# Fitting a minibinder to a Paenibacillus PAS domain

The starting design is a 76-residue minibinder that lays three helices and a long loop against a PAS domain S-box-containing protein from an unclassified Paenibacillus.

Target: MSILITDKDRRIEYISPYFTEVTGYSKEEILGKTPSLLKTDKTRRETYNQLNDMLEAGGRWHFVNRKKNGEEYTEAVLVSSIKNESGEVTHYVGIKEDISEYKRMKKELSDQLYFTSVR

Starting binder: MSDRDRERAREEAFERFADELERDPAFREFVAYPRKYFHDPDDPDEPFTPEDERFFRDAFKHLDRILRKYRPVLAL

Co-folded model of the target and the binder:
Amino acid sequence: MSILITDKDRRIEYISPYFTEVTGYSKEEILGKTPSLLKTDKTRRETYNQLNDMLEAGGRWHFVNRKKNGEEYTEAVLVSSIKNESGEVTHYVGIKEDISEYKRMKKELSDQLYFTSVR
Amino acid sequence: MSDRDRERAREEAFERFADELERDPAFREFVAYPRKYFHDPDDPDEPFTPEDERFFRDAFKHLDRILRKYRPVLAL
């Protein structure tokens, strides 16, 4: 599974091997950067605003990201915070899944059903 | 303990956390759930069901349960 862990300032400290497989970014290229390097203008600004407002509480979002090779993909992310004994956030964890194929197949099925229902 | 030693310990803890999460039976059930792809608020044909809500809530619960094991090291 694709996992990304950041410090409290959203600087990347860990990525799983599958993250590199999906995005094309090596550990050496991405450590110390922020997840915003994947960002595209295809994701609504309100989605980023919600993420930033809810980082500590956690949640789930969809983003349209860009791989190192320039290919765009849609991902679903589950975000949680890591807190120390004092209740202060020290890290954020992102569990990521490329849902591009799922969304494409679902749209194709939906289009087929609509097409057959239109006389 | 040097800054390098702390960073190495945290990285090893992240790897163990990730490995444990991927092997957890309850979290694997979430990963296998066909509707685990998140509700898209811009798609009115993809309503978020009570069952979907349960799977996401359970996923957060299991994430937190596993993560608690590593908090002391991750907070270094």

Helix 1 rests on the target's Ile5, Tyr14 and Val93, helix 2 on its Met1 and Ile95, and helix 3 on its Arg60, Leu78, Ser80 and Ile82. The loop reaches the target's His62, Glu97 and Tyr102. All structures and binding effects here are computed, not measured.

Each design mutates the parent, meaning the best design so far, and is compared with it. Residues belong to the binder unless marked as the target's.

## Helix 3 and its neighbours

Might Phe17→Tyr + Phe27→Gln + Arg71→Tyr make this a weaker binder? Yes, far weaker by prediction. No reliable pose emerges, so the new contacts are unknown. In the parent, Phe17 covers the target's Val93 and Phe27 its Met1 and Ile95, while Arg71 only grazes the target. Polar groups may be costly on those greasy patches, though no mutation is isolated.

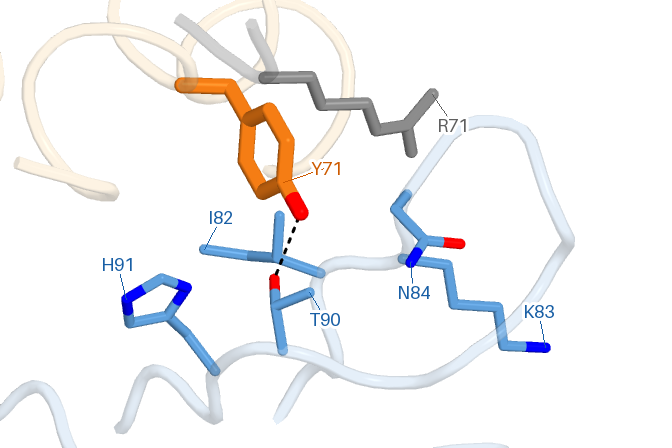
Arg71→Tyr near target Ile82, Lys83 and His91, with the old side chain gray, the new one orange and target residues blue. The close-ups each come from a single predicted structure, whose polar contacts are dashed; the text goes by what most predictions agree on, which may be fewer bonds.

Good or bad for binding: Glu53→Lys? Bad, the prediction says. Neither side chain holds a steady contact from this helix 3 position, and Leu21 even gains one with the target's Met1. The contacts do not explain the decline, although reversing the charge could matter at a distance.

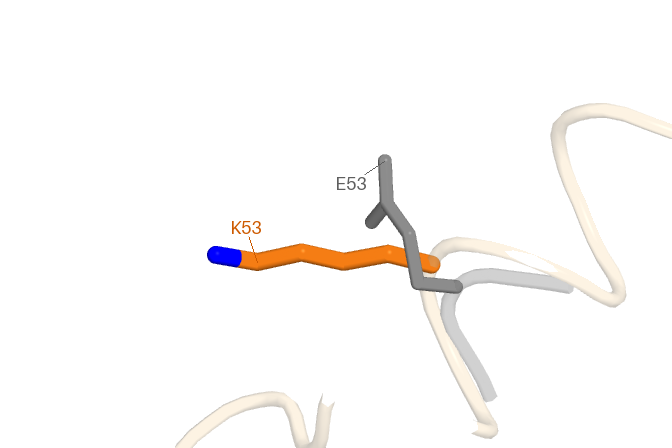
Glu53→Lys, with the old binder laid onto the new pose and no target residue close enough to draw.

Is the interaction likely to be reinforced by Arg10→Lys + Phe60→Gln + Leu63→Phe? No, it is likely left as is. Position 60 trades packing on the target's Gly59 and Leu78 for a hydrogen bond to its Ser80. Phe63 keeps that serine and adds the target's Val93 and Ile95, perhaps compensating. Position 10 remains marginal.

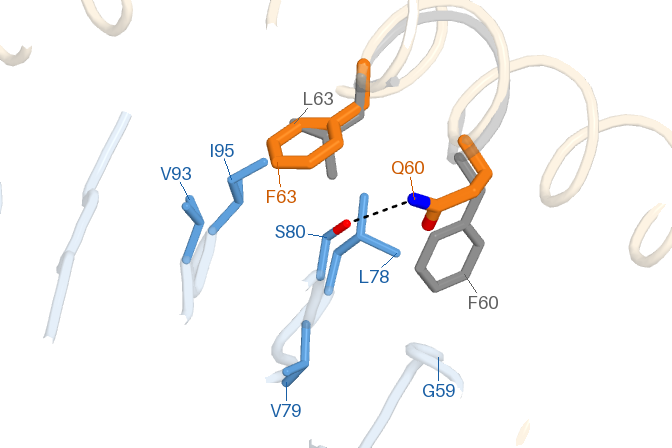
Phe60→Gln + Leu63→Phe beside target Gly59, Leu78, Ser80, Val93 and Ile95.

If we introduce Glu53→Met, should we expect improvement? No, expect a decline. Methionine finds no steady partner, and new loop contacts with the target's Arg44, Thr47 and Lys106 do not rescue the design. Since both neutral and positive replacements fall short, the negative charge itself may be useful.

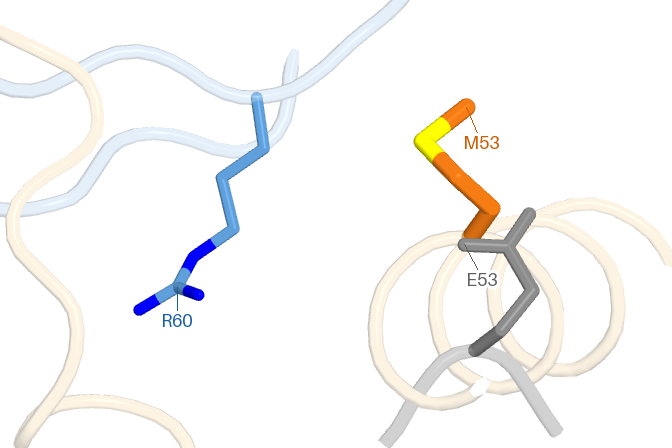
Glu53→Met near target Arg60.

Is the Leu67→Ile variant a poorer binder than the parent? No, it is predicted to be better, and becomes the parent. Both side chains pack on the target's Ile82, but isoleucine branches closer to the backbone and may fit more snugly. Arg71 also settles against the target's Lys83, while Asp40 loses its salt bridge to the target's Lys103.

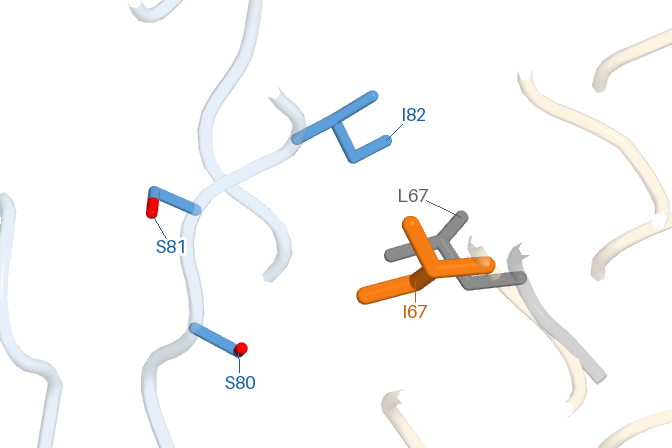
Leu67→Ile beside target Ser80, Ser81 and Ile82.

## The central hydrophobic surface and the loop

Would Glu15→Met + Phe27→Tyr + Phe30→Ile + Phe56→Ile weaken binding? Yes, the model gives a weaker binder. Phe27, Phe30 and Phe56 all touch the target's Leu78, and none of their replacements does. Tyr27 also lets go of the target's Met1, while Met15 keeps its Tyr14. Uncovering that leucine is a plausible cost.

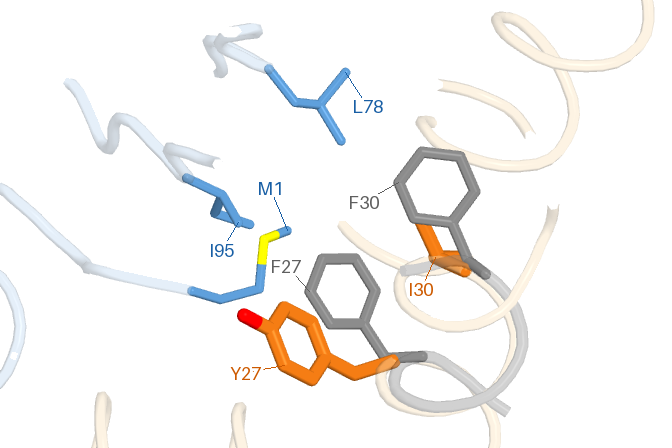
Phe27→Tyr + Phe30→Ile near target Met1, Leu78 and Ile95.

Is Glu15→Leu + Phe60→Val + Leu63→Met good or bad for binding? Bad, as computed. Leu15 stays on the target's Tyr14, Val60 still reaches its Leu78, and Met63 adds its Leu78 and Val79. Phe14, however, loses the target's His91. The contacts give no clear cause; valine may fill the space left by the ring poorly.

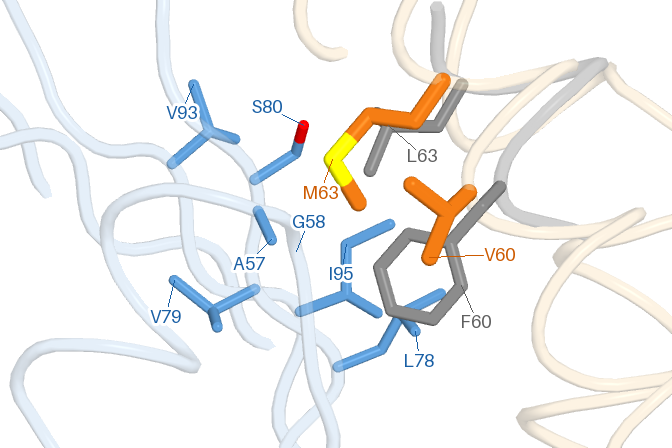
Leu63→Met + Phe60→Val beside target Gly58, Leu78, Val79, Ser80 and Ile95.

Is Leu21→Phe + Leu63→Ala likely to reinforce the interaction? No, it is likely to undermine it severely. Position 21, on helix 1, shifts from the target's Ile3 to its Ile95. Ala63 loses that same Ile95 and scarcely reaches the target's Ser80. The pair may crowd one spot while hollowing out another.

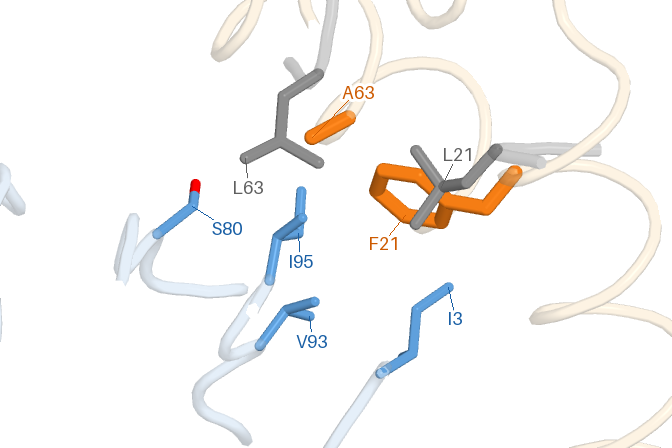
Leu21→Phe + Leu63→Ala near target Ile3, Ser80, Val93 and Ile95.

Should we expect improvement from Tyr37→Leu + Phe48→Met + Phe56→His? No, expect no meaningful change. In the loop, Leu37 gives up the target's Glu97 and Met48 only brushes its Arg60. His56 loses the target's Leu78 but both packs on and hydrogen-bonds to that arginine, which may offset the losses.

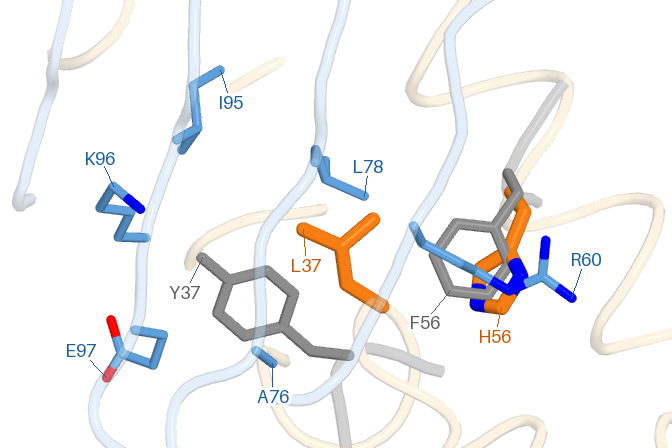
Tyr37→Leu + Phe56→His near target Arg60, Leu78 and Glu97.

Does Leu21→Ile + Asp42→Val give a poorer binder than the parent? No, a better one by prediction, and both mutations are kept. Ile21 spans the target's Ile3 and Ile95, where leucine and phenylalanine each reach only one. Position 42 leaves the target's Arg44 and makes a backbone hydrogen bond to its Lys103. Phe17 gains the target's Ile82, and Ala18 its Ile3. Helix 1 appears better seated, but either mutation could be responsible.

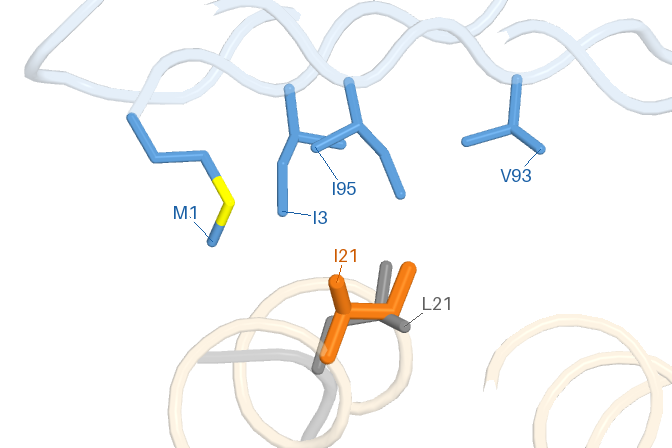
Leu21→Ile among target Met1, Ile3, Val93 and Ile95.

## The loop and the surrounding helices

Could Glu22→Met + Val42→Ile + Ile67→Tyr leave us with a weaker binder? Yes, a much weaker one is predicted. Met22 keeps the target's Met1 and Ile3, and Ile42 moves to its His62. Tyr67 still touches the target's Ile82, but Phe17 loses it, and Leu63 loses the target's Ser80 and Ile95. The bulky ring may be prying its neighbours away.

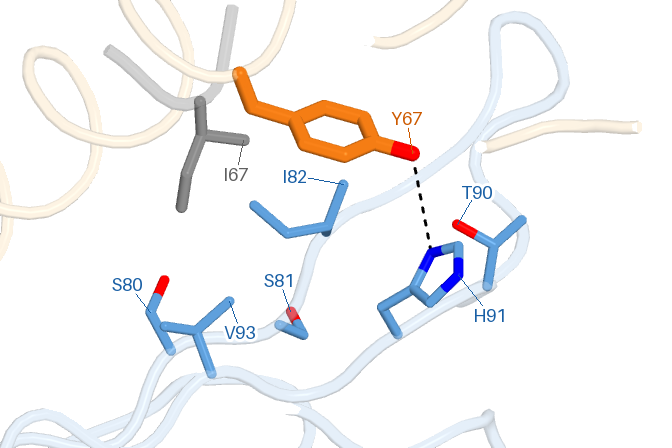
Ile67→Tyr near target Ser80, Ile82, His91 and Val93.

Good or bad for binding: Phe14→Tyr + His39→Tyr + Phe60→Tyr + Ala75→Asp? Computed to be bad. The binder's Tyr14 adds hydrogen bonds to the target's Glu13 and His91, and Tyr60 bonds to the backbone of target Gly59 and Val79. Tyr39 makes only glancing contact, while Asp75 loses alanine's packing on the target's Asn84 and Thr90. The new bonds may not repay the cost of stripping water from polar groups.

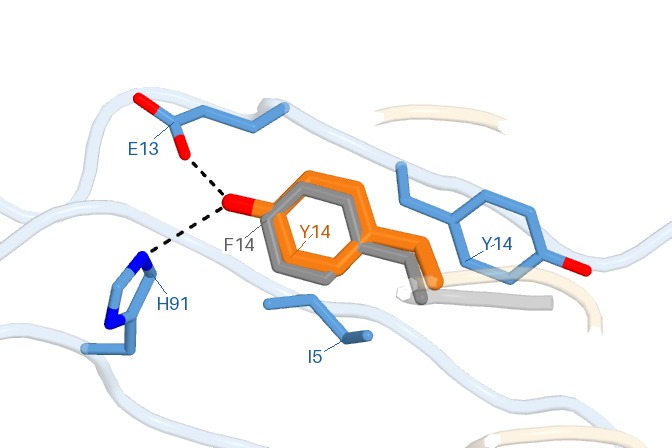
Phe14→Tyr among target Ile5, Glu13, Tyr14 and His91.

Is the interaction likely to be reinforced by Glu22→Gln + Phe27→Leu + Phe30→Trp + Ala59→Leu? Yes, likely reinforced, and this design becomes the parent. On helix 2, Phe30 touches only the target's Glu97, whereas Trp30 also spreads over its Ala76, Val77, Leu78, Ile95 and Lys96. Leu27 keeps the target's Met1 and Ile95 but yields its Leu78, which Leu59 now packs against. Gln22 hydrogen-bonds to the backbone of target Met1. Fuller hydrophobic coverage is a plausible reason, though the credit belongs to the set.

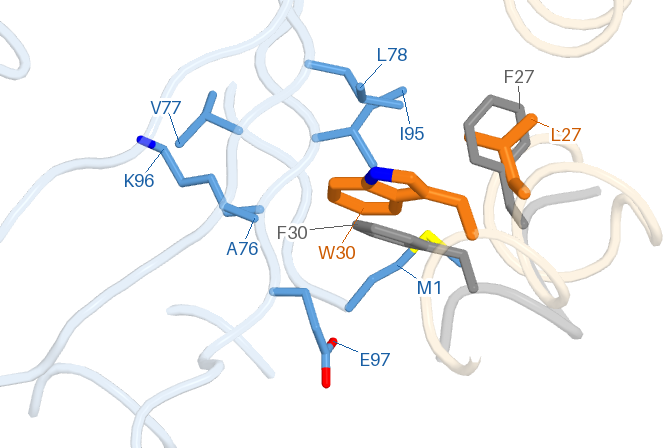
Phe30→Trp + Phe27→Leu against target Met1, Ala76, Leu78, Ile95 and Glu97.

If we introduce Glu15→Arg + His39→Leu + Phe48→Ser, should the binder improve? Yes, improvement is expected, and all three are carried forward. Arg15 stays on the target's Tyr14, while Ser48 gives up its Arg60. The backbone hydrogen bond at position 39 switches from the target's Tyr102 to that arginine, and Asp40 and Pro41 settle on target Arg60, Trp61 and His62. The gain may come from repositioning the loop.

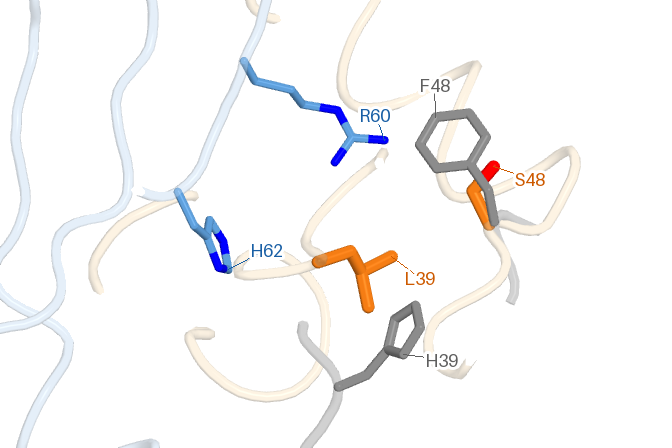
His39→Leu + Phe48→Ser near target Arg60 and His62, with the old binder laid onto the new pose.

## Helix 1 and the interface edges

Is the Gln22→Glu variant a poorer binder than the parent? No, it is modelled as equivalent, and the parent stays. Glutamate loses the hydrogen bond to the backbone of target Met1 but still packs on target Met1 and Ile3. That bond therefore seems to contribute little.

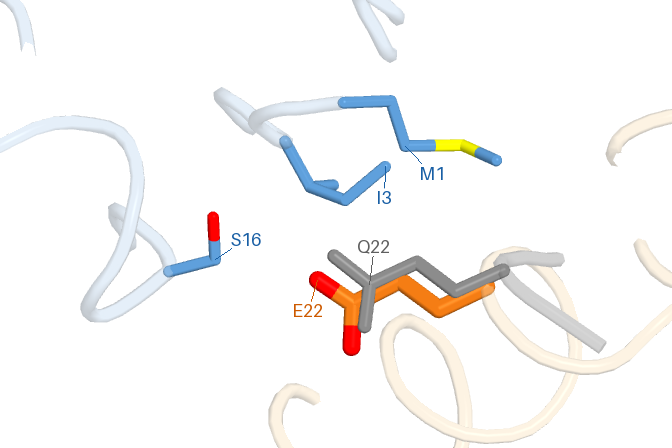
Gln22→Glu beside target Met1, Ile3 and Ser16.

Might Leu74→Ile make the binder weaker? Not weaker, just equivalent by prediction, so Leu74 remains. Isoleucine keeps the target's Ile82 and adds its His91. At the end of helix 3, either hydrophobic shape apparently serves.

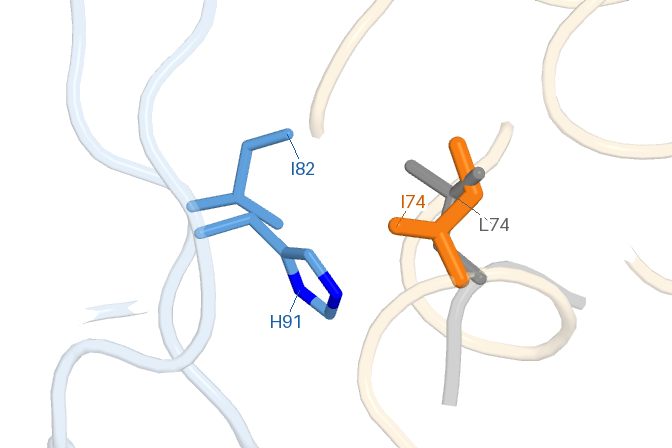
Leu74→Ile beside target Ile82 and His91.

Is Phe17→Leu + Pro34→Ala good or bad for binding? Very bad, according to the prediction. Phe17 packs on the target's Ile5, Ile82 and Val93, which leucine hardly reaches. Ala34 loses the target's Tyr102, and the loop sheds contacts with its Arg60, Trp61 and His62. An underfilled pocket and a loop without proline's stiffness could both contribute.

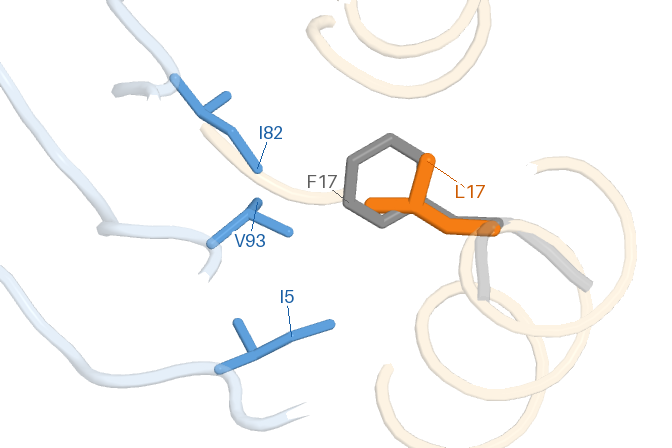
Phe17→Leu near target Ile5, Ile82 and Val93.

Is Ala18→Gln + Leu74→Val likely to reinforce the interaction? No, it is likely to undermine it. Gln18 adds contact with the target's Ser16 and a hydrogen bond to its Tyr14, and Val74 touches the same residues as Ile74 does. Yet Phe14, Arg15 and Phe17 each lose a partner, suggesting that the longer side chain at 18 displaces helix 1.

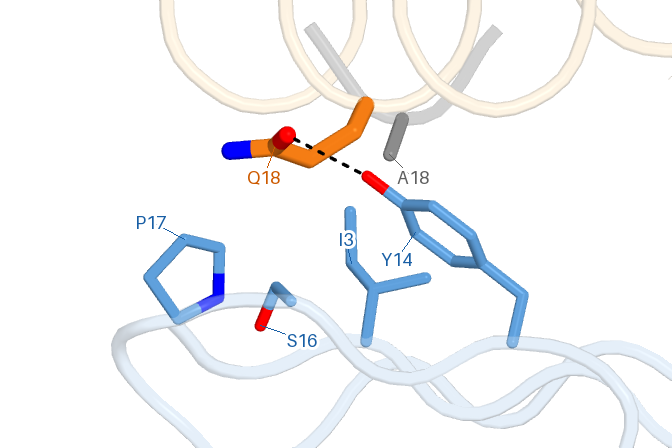
Ala18→Gln beside target Ile3, Tyr14, Ser16 and Pro17.

Should we expect Gln22→Phe + Pro34→Ala + Leu39→Phe + Phe56→Leu to improve the binder? No, expect a steep decline. Phe22 retains only the target's Met1, Ala34 leaves its Tyr102, and Leu56 stays on its Arg60. The backbone bond at 39 moves to the target's Lys106, and Asp40 and Pro41 lose their hold. Both designs with Ala34 disturb the loop, which implicates that mutation without isolating it.

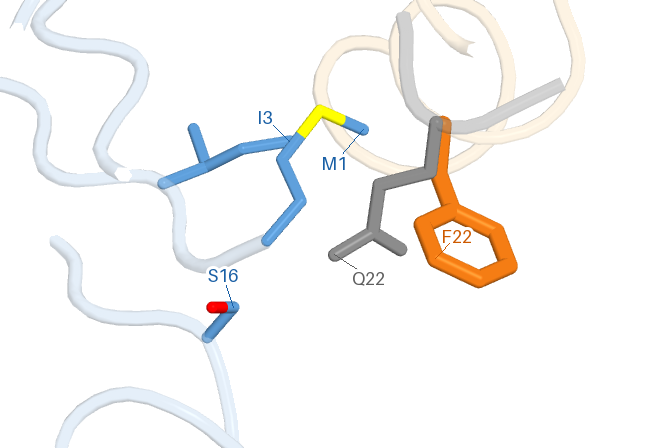
Gln22→Phe near target Met1, Ile3 and Ser16.

## The whole interface

The best design overall is the one completed by Glu15→Arg + His39→Leu + Phe48→Ser. It also carries Leu67→Ile, Leu21→Ile + Asp42→Val, and Glu22→Gln + Phe27→Leu + Phe30→Trp + Ala59→Leu. It is predicted to bind far better than the start, with a confidently modelled interface.

Final binder: MSDRDRERAREEAFRRFADEIQRDPALREWVAYPRKYFLDPVDPDEPSTPEDERFFRDLFKHLDRIIRKYRPVLAL

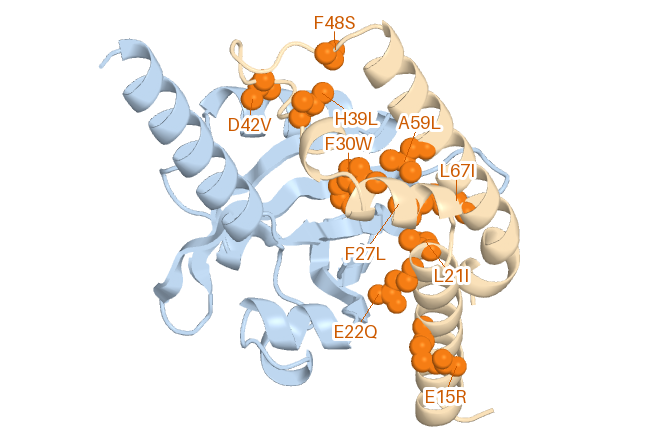
The final complex, with the target pale blue, the binder pale orange and side chains that differ from the start as orange spheres.

The predictions favor close hydrophobic coverage of the target's strands. Helix 1 does well with Phe14 and Phe17 around the target's Ile5, a small Ala18, and Ile21 bridging its Ile3 and Ile95. Trp30, Leu59 and Phe60 cover the target's Leu78, Leu27 and Leu63 meet its Ile95, and Ile67 fits its Ile82. Of the mutations kept, only Leu67→Ile is shown to help on its own.

Around this core, the predictions favor Pro34 against the target's Tyr102, a loop lying along its Arg60 to His62, and an acidic residue at 53, which forms a salt bridge with that arginine in the final model. Position 22 accepts glutamine or glutamate, and position 74 leucine or isoleucine.

The models discourage replacing Glu53. With less certainty, because these mutations come in groups, they also discourage shrinking Phe17 or Leu63, removing Pro34, adding bulk at 18 or 67, and giving core phenylalanines a hydroxyl, even where it makes new hydrogen bonds.